Student: Which surface of the target does this binder cover? The target is translation initiation factor IF-3 from a Planctomycetota bacterium, possibly just one domain of it, and the binder is a 94-residue minibinder.

Target: MRINRQIRLPRVFLIDDQGEAIGEIDTADAIARAESAGLDLVEVSPNERPPVCKILDYGKHKYRQKKKQATQKSHQAKLKEVRVQPRTDEHDLQVRLKQANKFLEHGDKVLVSCRFKGREITHKEFGFRLMDRFRDELKMICKVEKDASMEGRRMTMMLAPLTLEQKKKLQKEADEAAKKASGDSQRKRRVITLAEQSEGSKPAENEAETSDA

Starting binder: HEMTPEERIEKLERQMERIRKEMEQDERILRRLRRKLKIAKIELEENPEEREEIREEIEYYTGRIEIYEEDMKEDEEELRRLRKEIREIKREMQ

The two are predicted to dock like this:
């Protein structure tokens, strides 16, 4: 990891000591800023173009890096895109649903995306119906992590796979609902996922893995 | 379908202008996502206690960026196609 004058590239993407992205500037100016603050210019992302540099205390940064590497044990689920069009027919939709199912069962998150072209943007309801289809048909293996929303002319929704514990709980609830349905019972809305999923998604296990500190 | 060649060209030019405006909006979003991604990568290095959350953000921004980059490519191809169509109409006018 290069710091200060070890950074020989002429320009860098600078993040200042306040965490603000300054953007691309001359390396000499970035060094001068770090020196004025009594800190170091550290090349934190050398593989970017321009490389990303941050003004920080290098000794403190190096300590955090060693602590972080000691706790890094698992890789995050990857994000896979499943693309649909507003006028996707049922056959193509079933193909995309199966694709999403496969990604979710593999442990990956799925970004379901729908791009509107030209006048299609006036029919956003087609996109929301598609997103409802994904939510409803995949609800036993995933949770909606980000609700369907528009950004520009693209609608996206993010699905996250359920943990094994969440799957078992949901299957138990489905079994109980099947018993009540055969007994002519009225079904009520299930709302348990909001609290339990947020608790189950806390990364406390990562901090416990540094017990040798 | 009794549009003059000039009217056909004008219709295509309006379509191209709409696409360019949409691309400008997408470029602004894309720049914002790229800045967020760069910051998130640095935060990953500096905050081991939040490592899992920050990796999820990185994957999210990366996925969003790829979607917009593909959209930009499709729009560039559409603009090329429309420019070609205008040239064909102009040749017919001769």
């Amino acid at each position: 990891m290069r710091i200060n004058r070890q950074i020989r590239l002429p320009r860098v993407f600078l993040i200042d000591d306040q965490g603000e992205a300054i953007g691309e500037i001359d390396t000499a100016d970035a060094i001068a800023r770090a020196e004025s603050a009594g800190l170091d210019l550290v090349e934190v992302s050398p593989n970017e173009r321009p490389p990303v540099c941050k003004i920080l205390d290098y000794g403190k940064h190096k300590y955090r890096q060693k602590k972080k590497q000691a706790t890094q044990k698992s890789h995050q689920a990857k994000l896979k895109e499943v693309r649909v069009q507003p006028r996707t027919d049922e056959h193509d939709l079933q193909v995309r649903l199966k694709q999403a199912n496969k990604f979710l069962e593999h442990g990956d998150k799925v970004l379901v995306s729908c791009r509107f072209k030209g006048r299609e943007i006036t029919h956003k309801e087609f996109g929301f119906r598609l997103m409802d289809r994904f939510r409803d048909e995949l609800k036993m293996i995933c949770k909606v992590e980000k609700d369907a929303s528009m950004e520009g002319r693209r609608m996206t929704m993010m699905l996250a796979p359920l943990t094994l514990e969440q799957k078992k709980k949901l299957q138990k609830e489905a079994d109980e609902a099947a018993k009540k349905a055969s007994g002519d019972s009225q079904r009520k809305r299930r709302v348990i996922t909001l609290a339990e999923q947020s608790e189950g998604s806390k990364p406390a296990e990562n901090e416990a893995e540094t017990s040798d500190a | 379908h009794e549009m003059t060649p000039e009217e056909r060209i004008e219709k295509l030019e309006r379509q191209m202008e709409r696409i360019r405006k949409e691309m400008e909006q997408d470029e602004r979003i894309l720049r914002r996502l790229r800045r967020k991604l760069k910051i998130a990568k640095i935060e990953l290095e500096e905050n081991p206690e939040e490592r899992e959350e920050i990796r999820e953000e990185i994957e999210y921004y990366t996925g969003r960026i790829e979607i917009y980059e593909e959209d930009m490519k499709e729009d560039e191809e559409e603009l090329r196609r429309l420019r070609k169509e205008i040239r064909e109409i102009k040749r017919e006018m001769q």

Tutor: Two binder helices lie across a sheet and its adjoining loops. The target offers hydrophobic Leu79, Leu111 and Met158 there, amid charged residues such as Lys109, Arg115, Glu151, Arg153 and Arg154. All the structures and binding effects we discuss are computed, not measured. Each variant is compared with the baseline, the best design so far.

Student: Tell me whether p.Ile29Tyr + p.Arg64Tyr affects binding.

Tutor: It seems to: predicted binding weakens greatly. In the baseline, Ile29 on the first helix rests against the target's Glu151, and Arg64 on the second forms a salt bridge with it. The variant has no reliable placement, so its contacts are unknown. Losing the charge pair or crowding the site could be responsible.

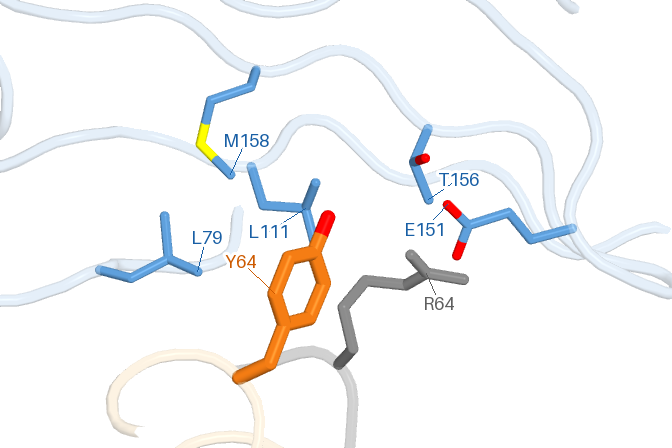
The p.Arg64Tyr edit near target Leu111, Glu151 and Met158, with the old side chain gray, the new one orange and target residues blue. Only one of the repeated predictions is pictured each time, with dashes for its possible hydrogen bonds; the text follows the consensus of the predictions, so the two can differ.

Student: Does p.Glu22Arg + p.Glu46Asp reduce the binder's hold?

Tutor: Yes, the modelled hold is reduced. Both sit on the first helix, where Glu22 pairs with the target's Arg153 and Glu46 has no steady partner. The new arrangement is uncertain, but arginine facing arginine plausibly turns attraction into repulsion.

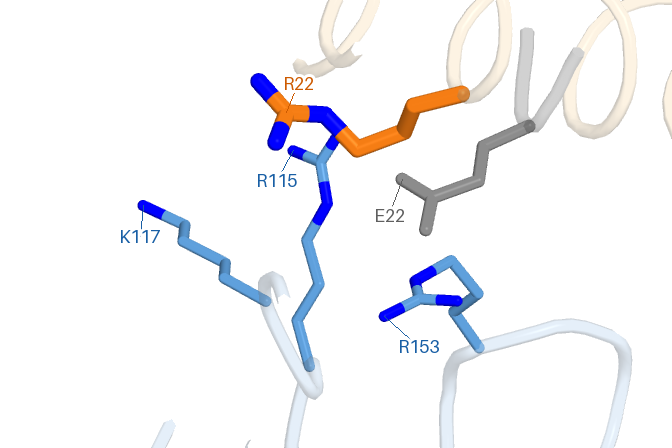
The p.Glu22Arg edit with target Arg115, Lys117 and Arg153.

Student: Does p.Glu22Ala strengthen binding?

Tutor: No, binding is predicted to get weaker. No dependable complex emerges, but alanine cannot make the salt bridge to target Arg153. As this edit comes alone, it suggests the acidic side chain itself contributes.

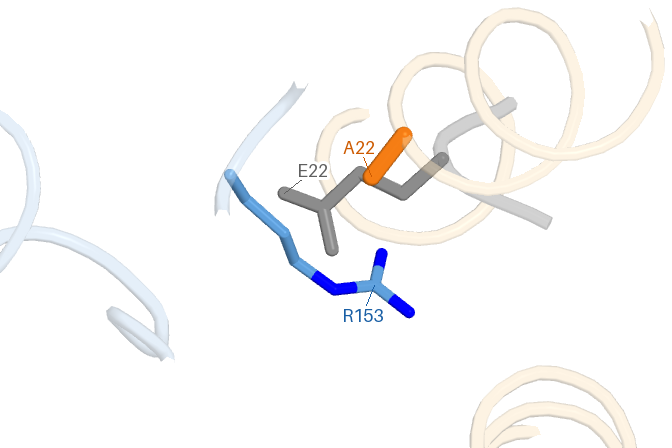
The p.Glu22Ala edit with target Arg153.

Student: What does p.Asp75Val do to affinity?

Tutor: It reduces the computed affinity. Asp75, on the second helix, bridges to the target's Arg115. Valine has no charge to offer and suits helices poorly. Either could matter, though the variant's position on the target is unresolved.

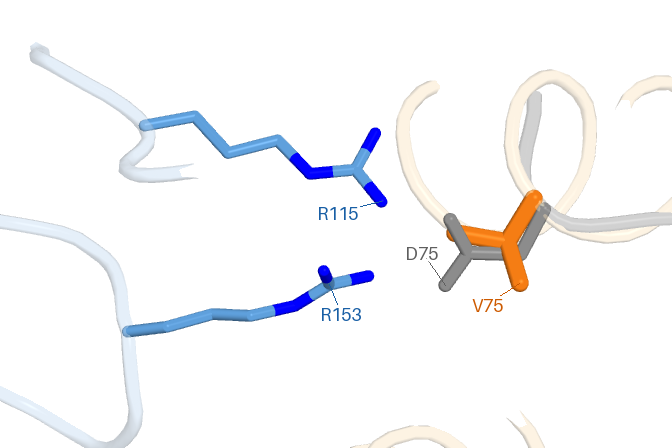
The p.Asp75Val edit, overlaid on the baseline pose, with target Arg115 and Arg153.

Student: Tell me whether p.Pro48Lys affects binding.

Tutor: It doesn't appear to in the predictions. This position lies in the loop between the binder's helices, and neither residue touches the target consistently. Binder Arg64 gains a contact with target Leu111, to no evident benefit.

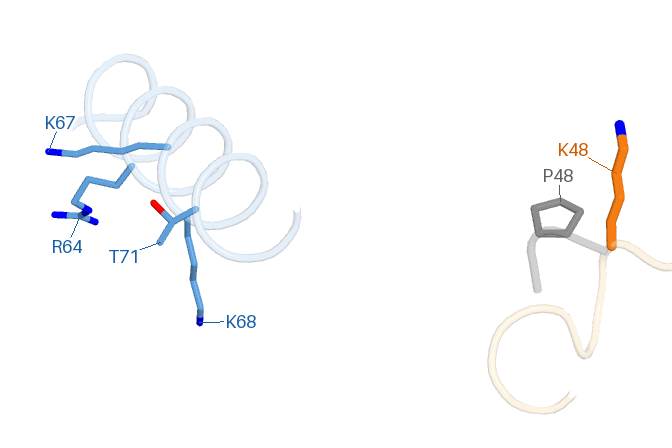
The p.Pro48Lys edit with target Arg64, Lys67, Lys68 and Thr71.

Student: Does p.Glu46Val + p.Glu49His + p.Arg51Ser + p.Asp71Gln loosen the hold?

Tutor: Yes, a looser hold is expected, and the placement becomes unreliable. Glu46 and Glu49, around the binder's loop, have no lasting contacts, and Arg51 only grazes the target's Lys68 and Gln72. Asp71, on the second helix, bridges target Arg115 and Arg154, so neutralizing it is the likeliest cause, although it isn't isolated.

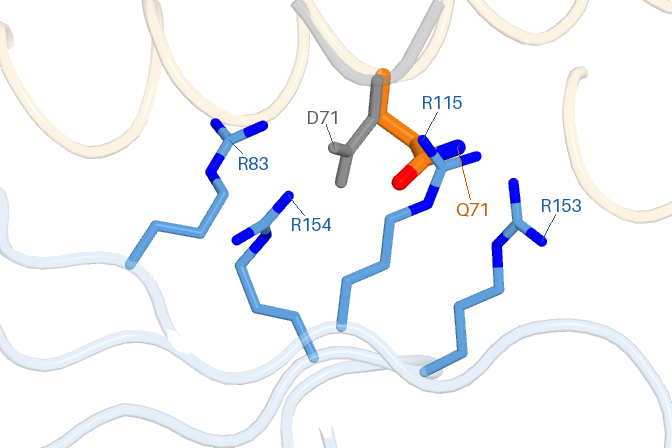
The p.Asp71Gln edit, overlaid on the baseline pose, with target Arg83, Arg115, Arg153 and Arg154.

Student: Does p.Glu56Asp strengthen binding?

Tutor: No, predicted binding stays about the same. The shorter acid on the second helix still bridges to target Lys109 and no longer sits close to the like-charged Glu145. Elsewhere, binder Glu70 pairs with target Arg83 but also nears Glu81. Either acid seems to serve, and the baseline keeps Glu56.

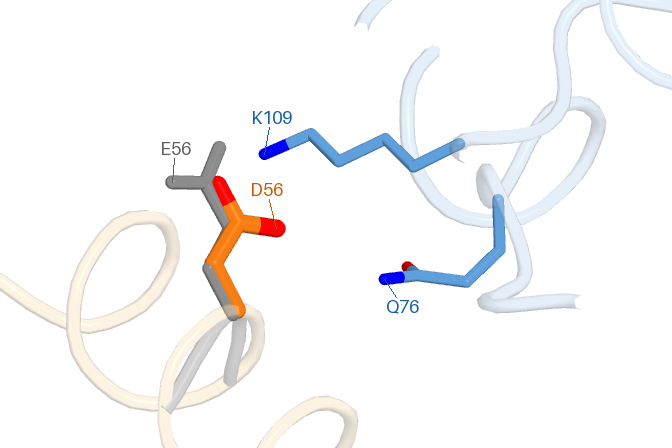
The p.Glu56Asp edit with target Gln76 and Lys109, the old binder overlaid on the new pose.

Student: What does p.Gly63Leu do to affinity?

Tutor: It raises predicted affinity greatly. Gly63, midway along the second helix, scarcely reaches the target's Leu79. Leucine nestles against Leu79, Glu81 and Leu111, apparently filling a gap over a hydrophobic patch, and it also favors a helix more than glycine does. Binder Glu59 and Tyr60 now meet Leu79 too, while Ile67 gives up Leu111. This variant becomes the baseline.

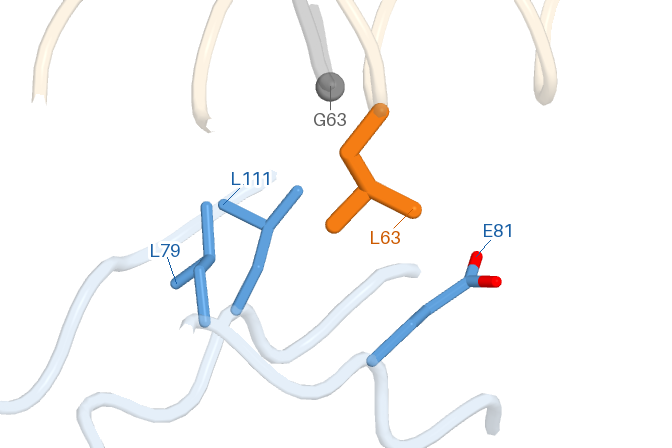
The p.Gly63Leu edit with target Leu79, Glu81 and Leu111.

Student: Tell me whether p.Ile39Leu affects binding.

Tutor: It doesn't appear to, as modelled. Ile39, on the first helix, only brushes the target's Ala21 in this baseline, and leucine finds no regular partner. The binder moves somewhat, but the contact seems dispensable. Ile39 stays.

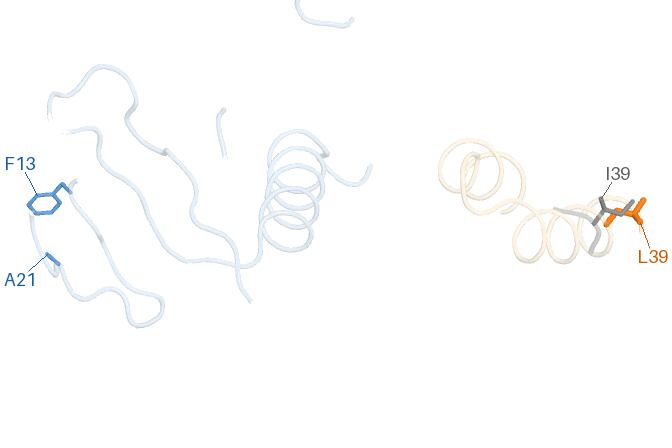
The p.Ile39Leu edit with target Phe13 and Ala21.

Student: Does p.Gln25Asn + p.Asp71Glu reduce the hold?

Tutor: Yes, the predicted hold is much reduced. On the first helix, Gln25 skims target Gly152 and Arg153, whereas asparagine skims only Gly152. Glu71 retains the bridges to target Arg115 and Arg154, so the contacts don't explain so large a drop. The binder does shift, perhaps to accommodate the longer acid, but either edit could be responsible.

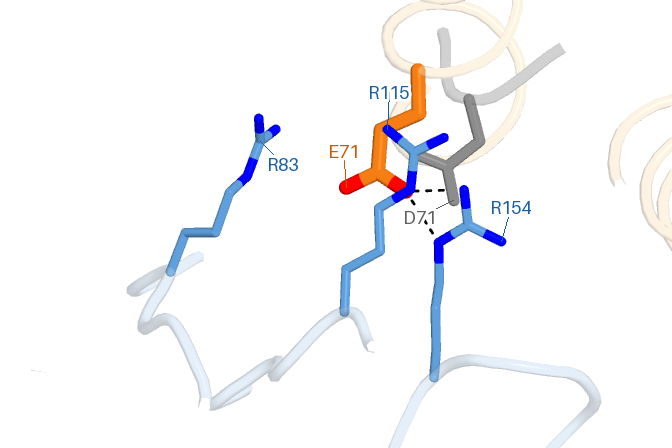
The p.Asp71Glu edit with target Arg83, Arg115 and Arg154.

Student: Does p.Arg18Gln + p.Ile19Thr + p.Glu22Asp + p.Leu33Tyr strengthen binding?

Tutor: Yes, it strengthens computed binding. All are on the first helix. Leu33 has no steady contact, but tyrosine lies against target Glu151 and hydrogen-bonds to it. Asp22 preserves the bridge to target Arg153, Gln18 lightly touches that arginine where Arg18 made no regular contact, and position 19 stays clear. Tyr33 is an appealing explanation, but the binder also moves and no edit is isolated. All four enter the baseline.

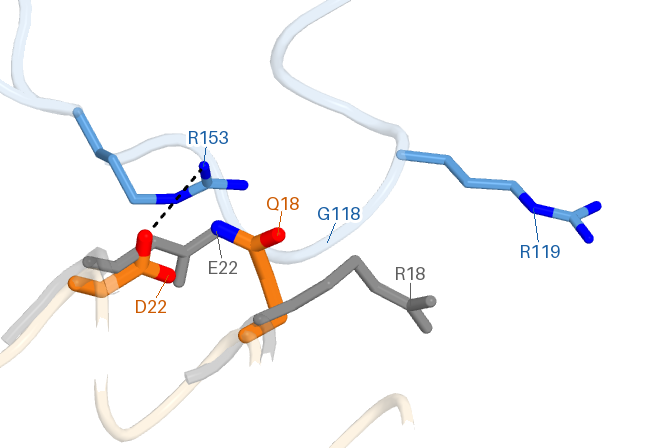
The p.Glu22Asp and p.Arg18Gln edits with target Gly118, Arg119 and Arg153.

Student: What does p.Asp71Tyr do to affinity?

Tutor: It sharply reduces predicted affinity. Tyrosine touches and hydrogen-bonds to target Arg154, but the salt bridges to Arg154 and Arg115 are gone. The binder resettles, with Leu63 leaving target Glu81 and Ile67 leaving Arg154. New bridges elsewhere, such as binder Asp26 to Arg154, evidently don't compensate. A compact acid seems to suit these arginines better than a bulky neutral ring.

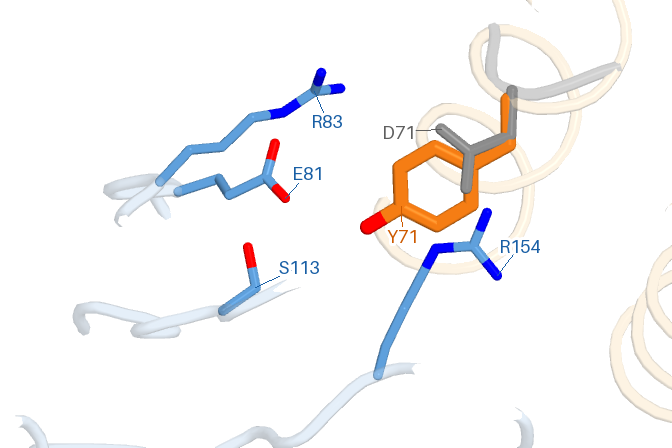
The p.Asp71Tyr edit with target Glu81, Arg83, Ser113 and Arg154, the old binder overlaid on the new pose.

Student: Tell me whether p.Asp22Trp + p.Tyr33Arg + p.Asp71Gln + p.Asp75Glu affects binding.

Tutor: It seems to: modelled binding weakens greatly. Trp22 leans on target Gly118 and Arg153 without the salt bridge, and Arg33 replaces tyrosine's contacts with a bridge to Glu151. Gln71 trades its charge pairs for a hydrogen bond to target Arg154, while Glu75 switches from Arg115 to Arg153 as the binder shifts. Stripping acidic partners from the target's arginines probably costs binding, though the blame can't be divided.

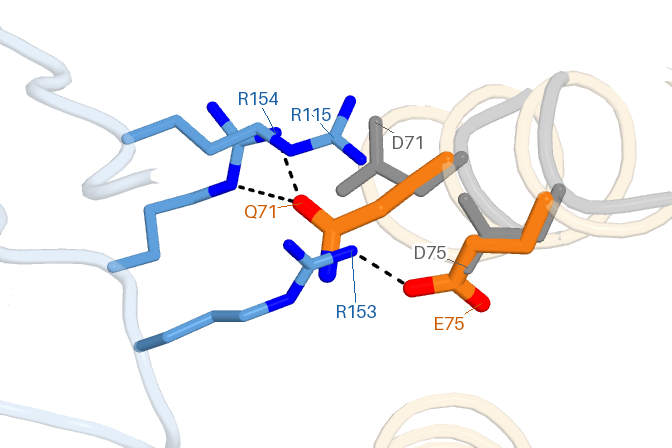
The p.Asp71Gln and p.Asp75Glu edits with target Arg115, Arg153 and Arg154, the old binder overlaid on the new pose.

Student: Does p.Glu2Asn + p.Lys11Met + p.Leu63Phe + p.Ile67Ala weaken the hold?

Tutor: Yes, the expected hold is far weaker. Positions 2 and 11, near the binder's start, stay off the target. Phe63 keeps leucine's partners and adds target Lys80, but Ala67, a turn along, hardly reaches Glu81 and Arg154, which isoleucine sits against. The binder moves, and its Glu59 loses a hydrogen bond to the backbone of target Leu79. The ring may be too large, the alanine too small, or both.

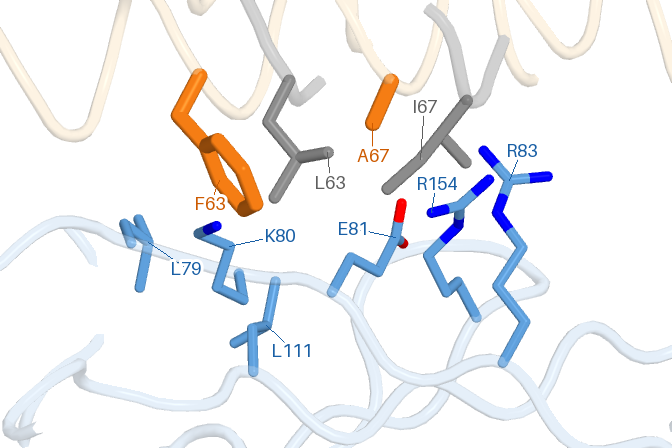
The p.Leu63Phe and p.Ile67Ala edits with target Leu79, Lys80, Glu81, Arg83, Leu111 and Arg154.

Student: Does p.Glu52Lys strengthen binding?

Tutor: No, computed binding stays about the same. Glu52, early in the second helix, just grazes target Gln76, and lysine makes no persistent contact. Charge seems to matter little at this edge, and the baseline stands.

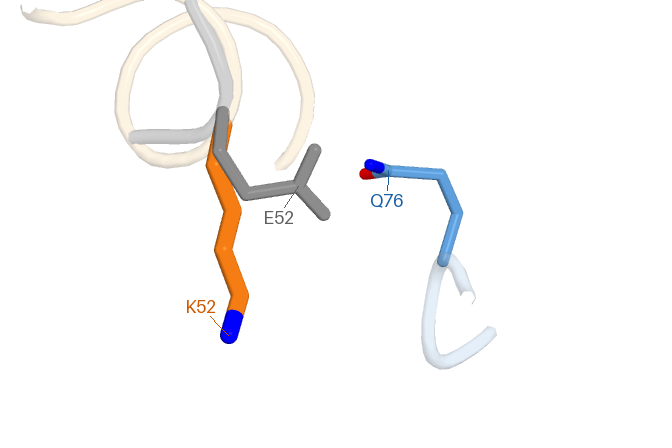
The p.Glu52Lys edit with target Gln76, the old binder overlaid on the new pose.

Student: What does p.Glu59Gln + p.Tyr68Phe do to affinity?

Tutor: It raises predicted affinity. Both are on the second helix. Glu59 rests against target Lys78 and Leu79 and hydrogen-bonds to the Leu79 backbone. Glutamine loses that packing but bonds to the backbones of both Ala77 and Leu79, plausibly because an amide can donate hydrogen bonds as well as accept them. Phe68 lacks tyrosine's hydroxyl, so it gives up the hydrogen bonds to target Glu151 and only brushes it. The binder shifts, and neither edit can be credited alone. Both are kept.

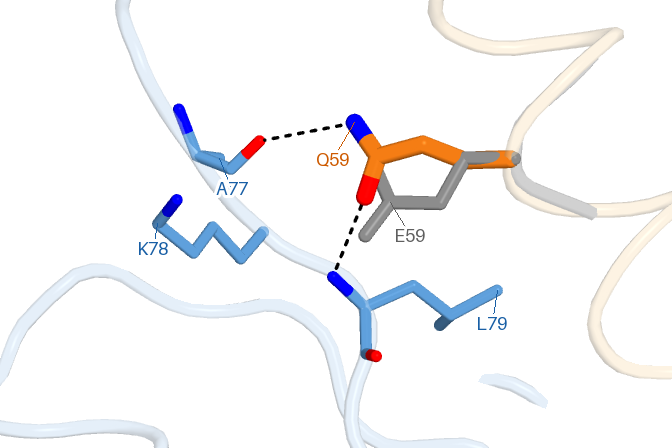
The p.Glu59Gln edit with target Ala77, Lys78 and Leu79, the old binder overlaid on the new pose.

Student: Which design comes out best overall?

Tutor: That one, carrying p.Arg18Gln + p.Ile19Thr + p.Glu22Asp + p.Leu33Tyr + p.Glu59Gln + p.Gly63Leu + p.Tyr68Phe. It is predicted to bind far better than the start, with a confidently modelled interface.

Final binder: HEMTPEERIEKLERQMEQTRKDMEQDERILRRYRRKLKIAKIELEENPEEREEIREEIQYYTLRIEIFEEDMKEDEEELRRLRKEIREIKREMQ

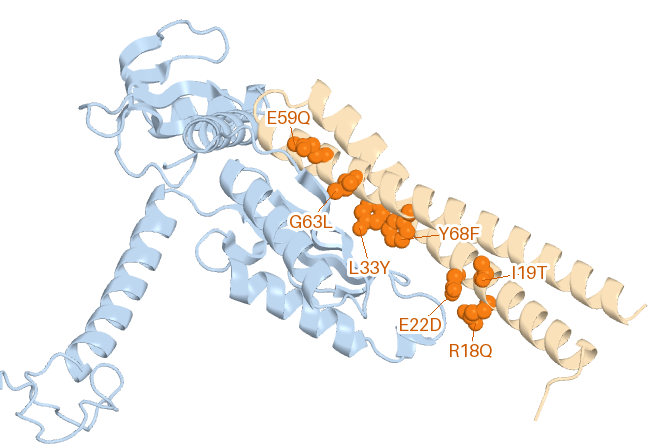
The final complex, with the target pale blue, the binder pale orange and side chains that differ from the start as orange spheres.

Student: So what does this target want from a binder?

Tutor: The predictions favor a snug hydrophobic center. Leucine at binder position 63, over target Leu79 and Leu111, gives the clearest gain, flanked by Tyr60 and Ile67.

Around it they favor acids facing the target's positive charges: binder position 22 for Arg153, 56 for Lys109, Asp71 for Arg115 and Arg154, and Asp75 for Arg115. Either acid appears acceptable at 22 and 56, whereas every variant replacing Asp71 fares worse, even the one with glutamate.

The best design also surrounds target Glu151 with binder Ile29, Tyr33 and Arg64, and offers Gln59 to the target's backbone, though their individual contributions are unresolved.

The predictions argue against removing the acids that face arginines or putting a bulky ring at 71, and less certainly against combining a larger residue at 63 with a smaller one at 67. The edits tried at peripheral binder positions 39, 48 and 52 make little predicted difference.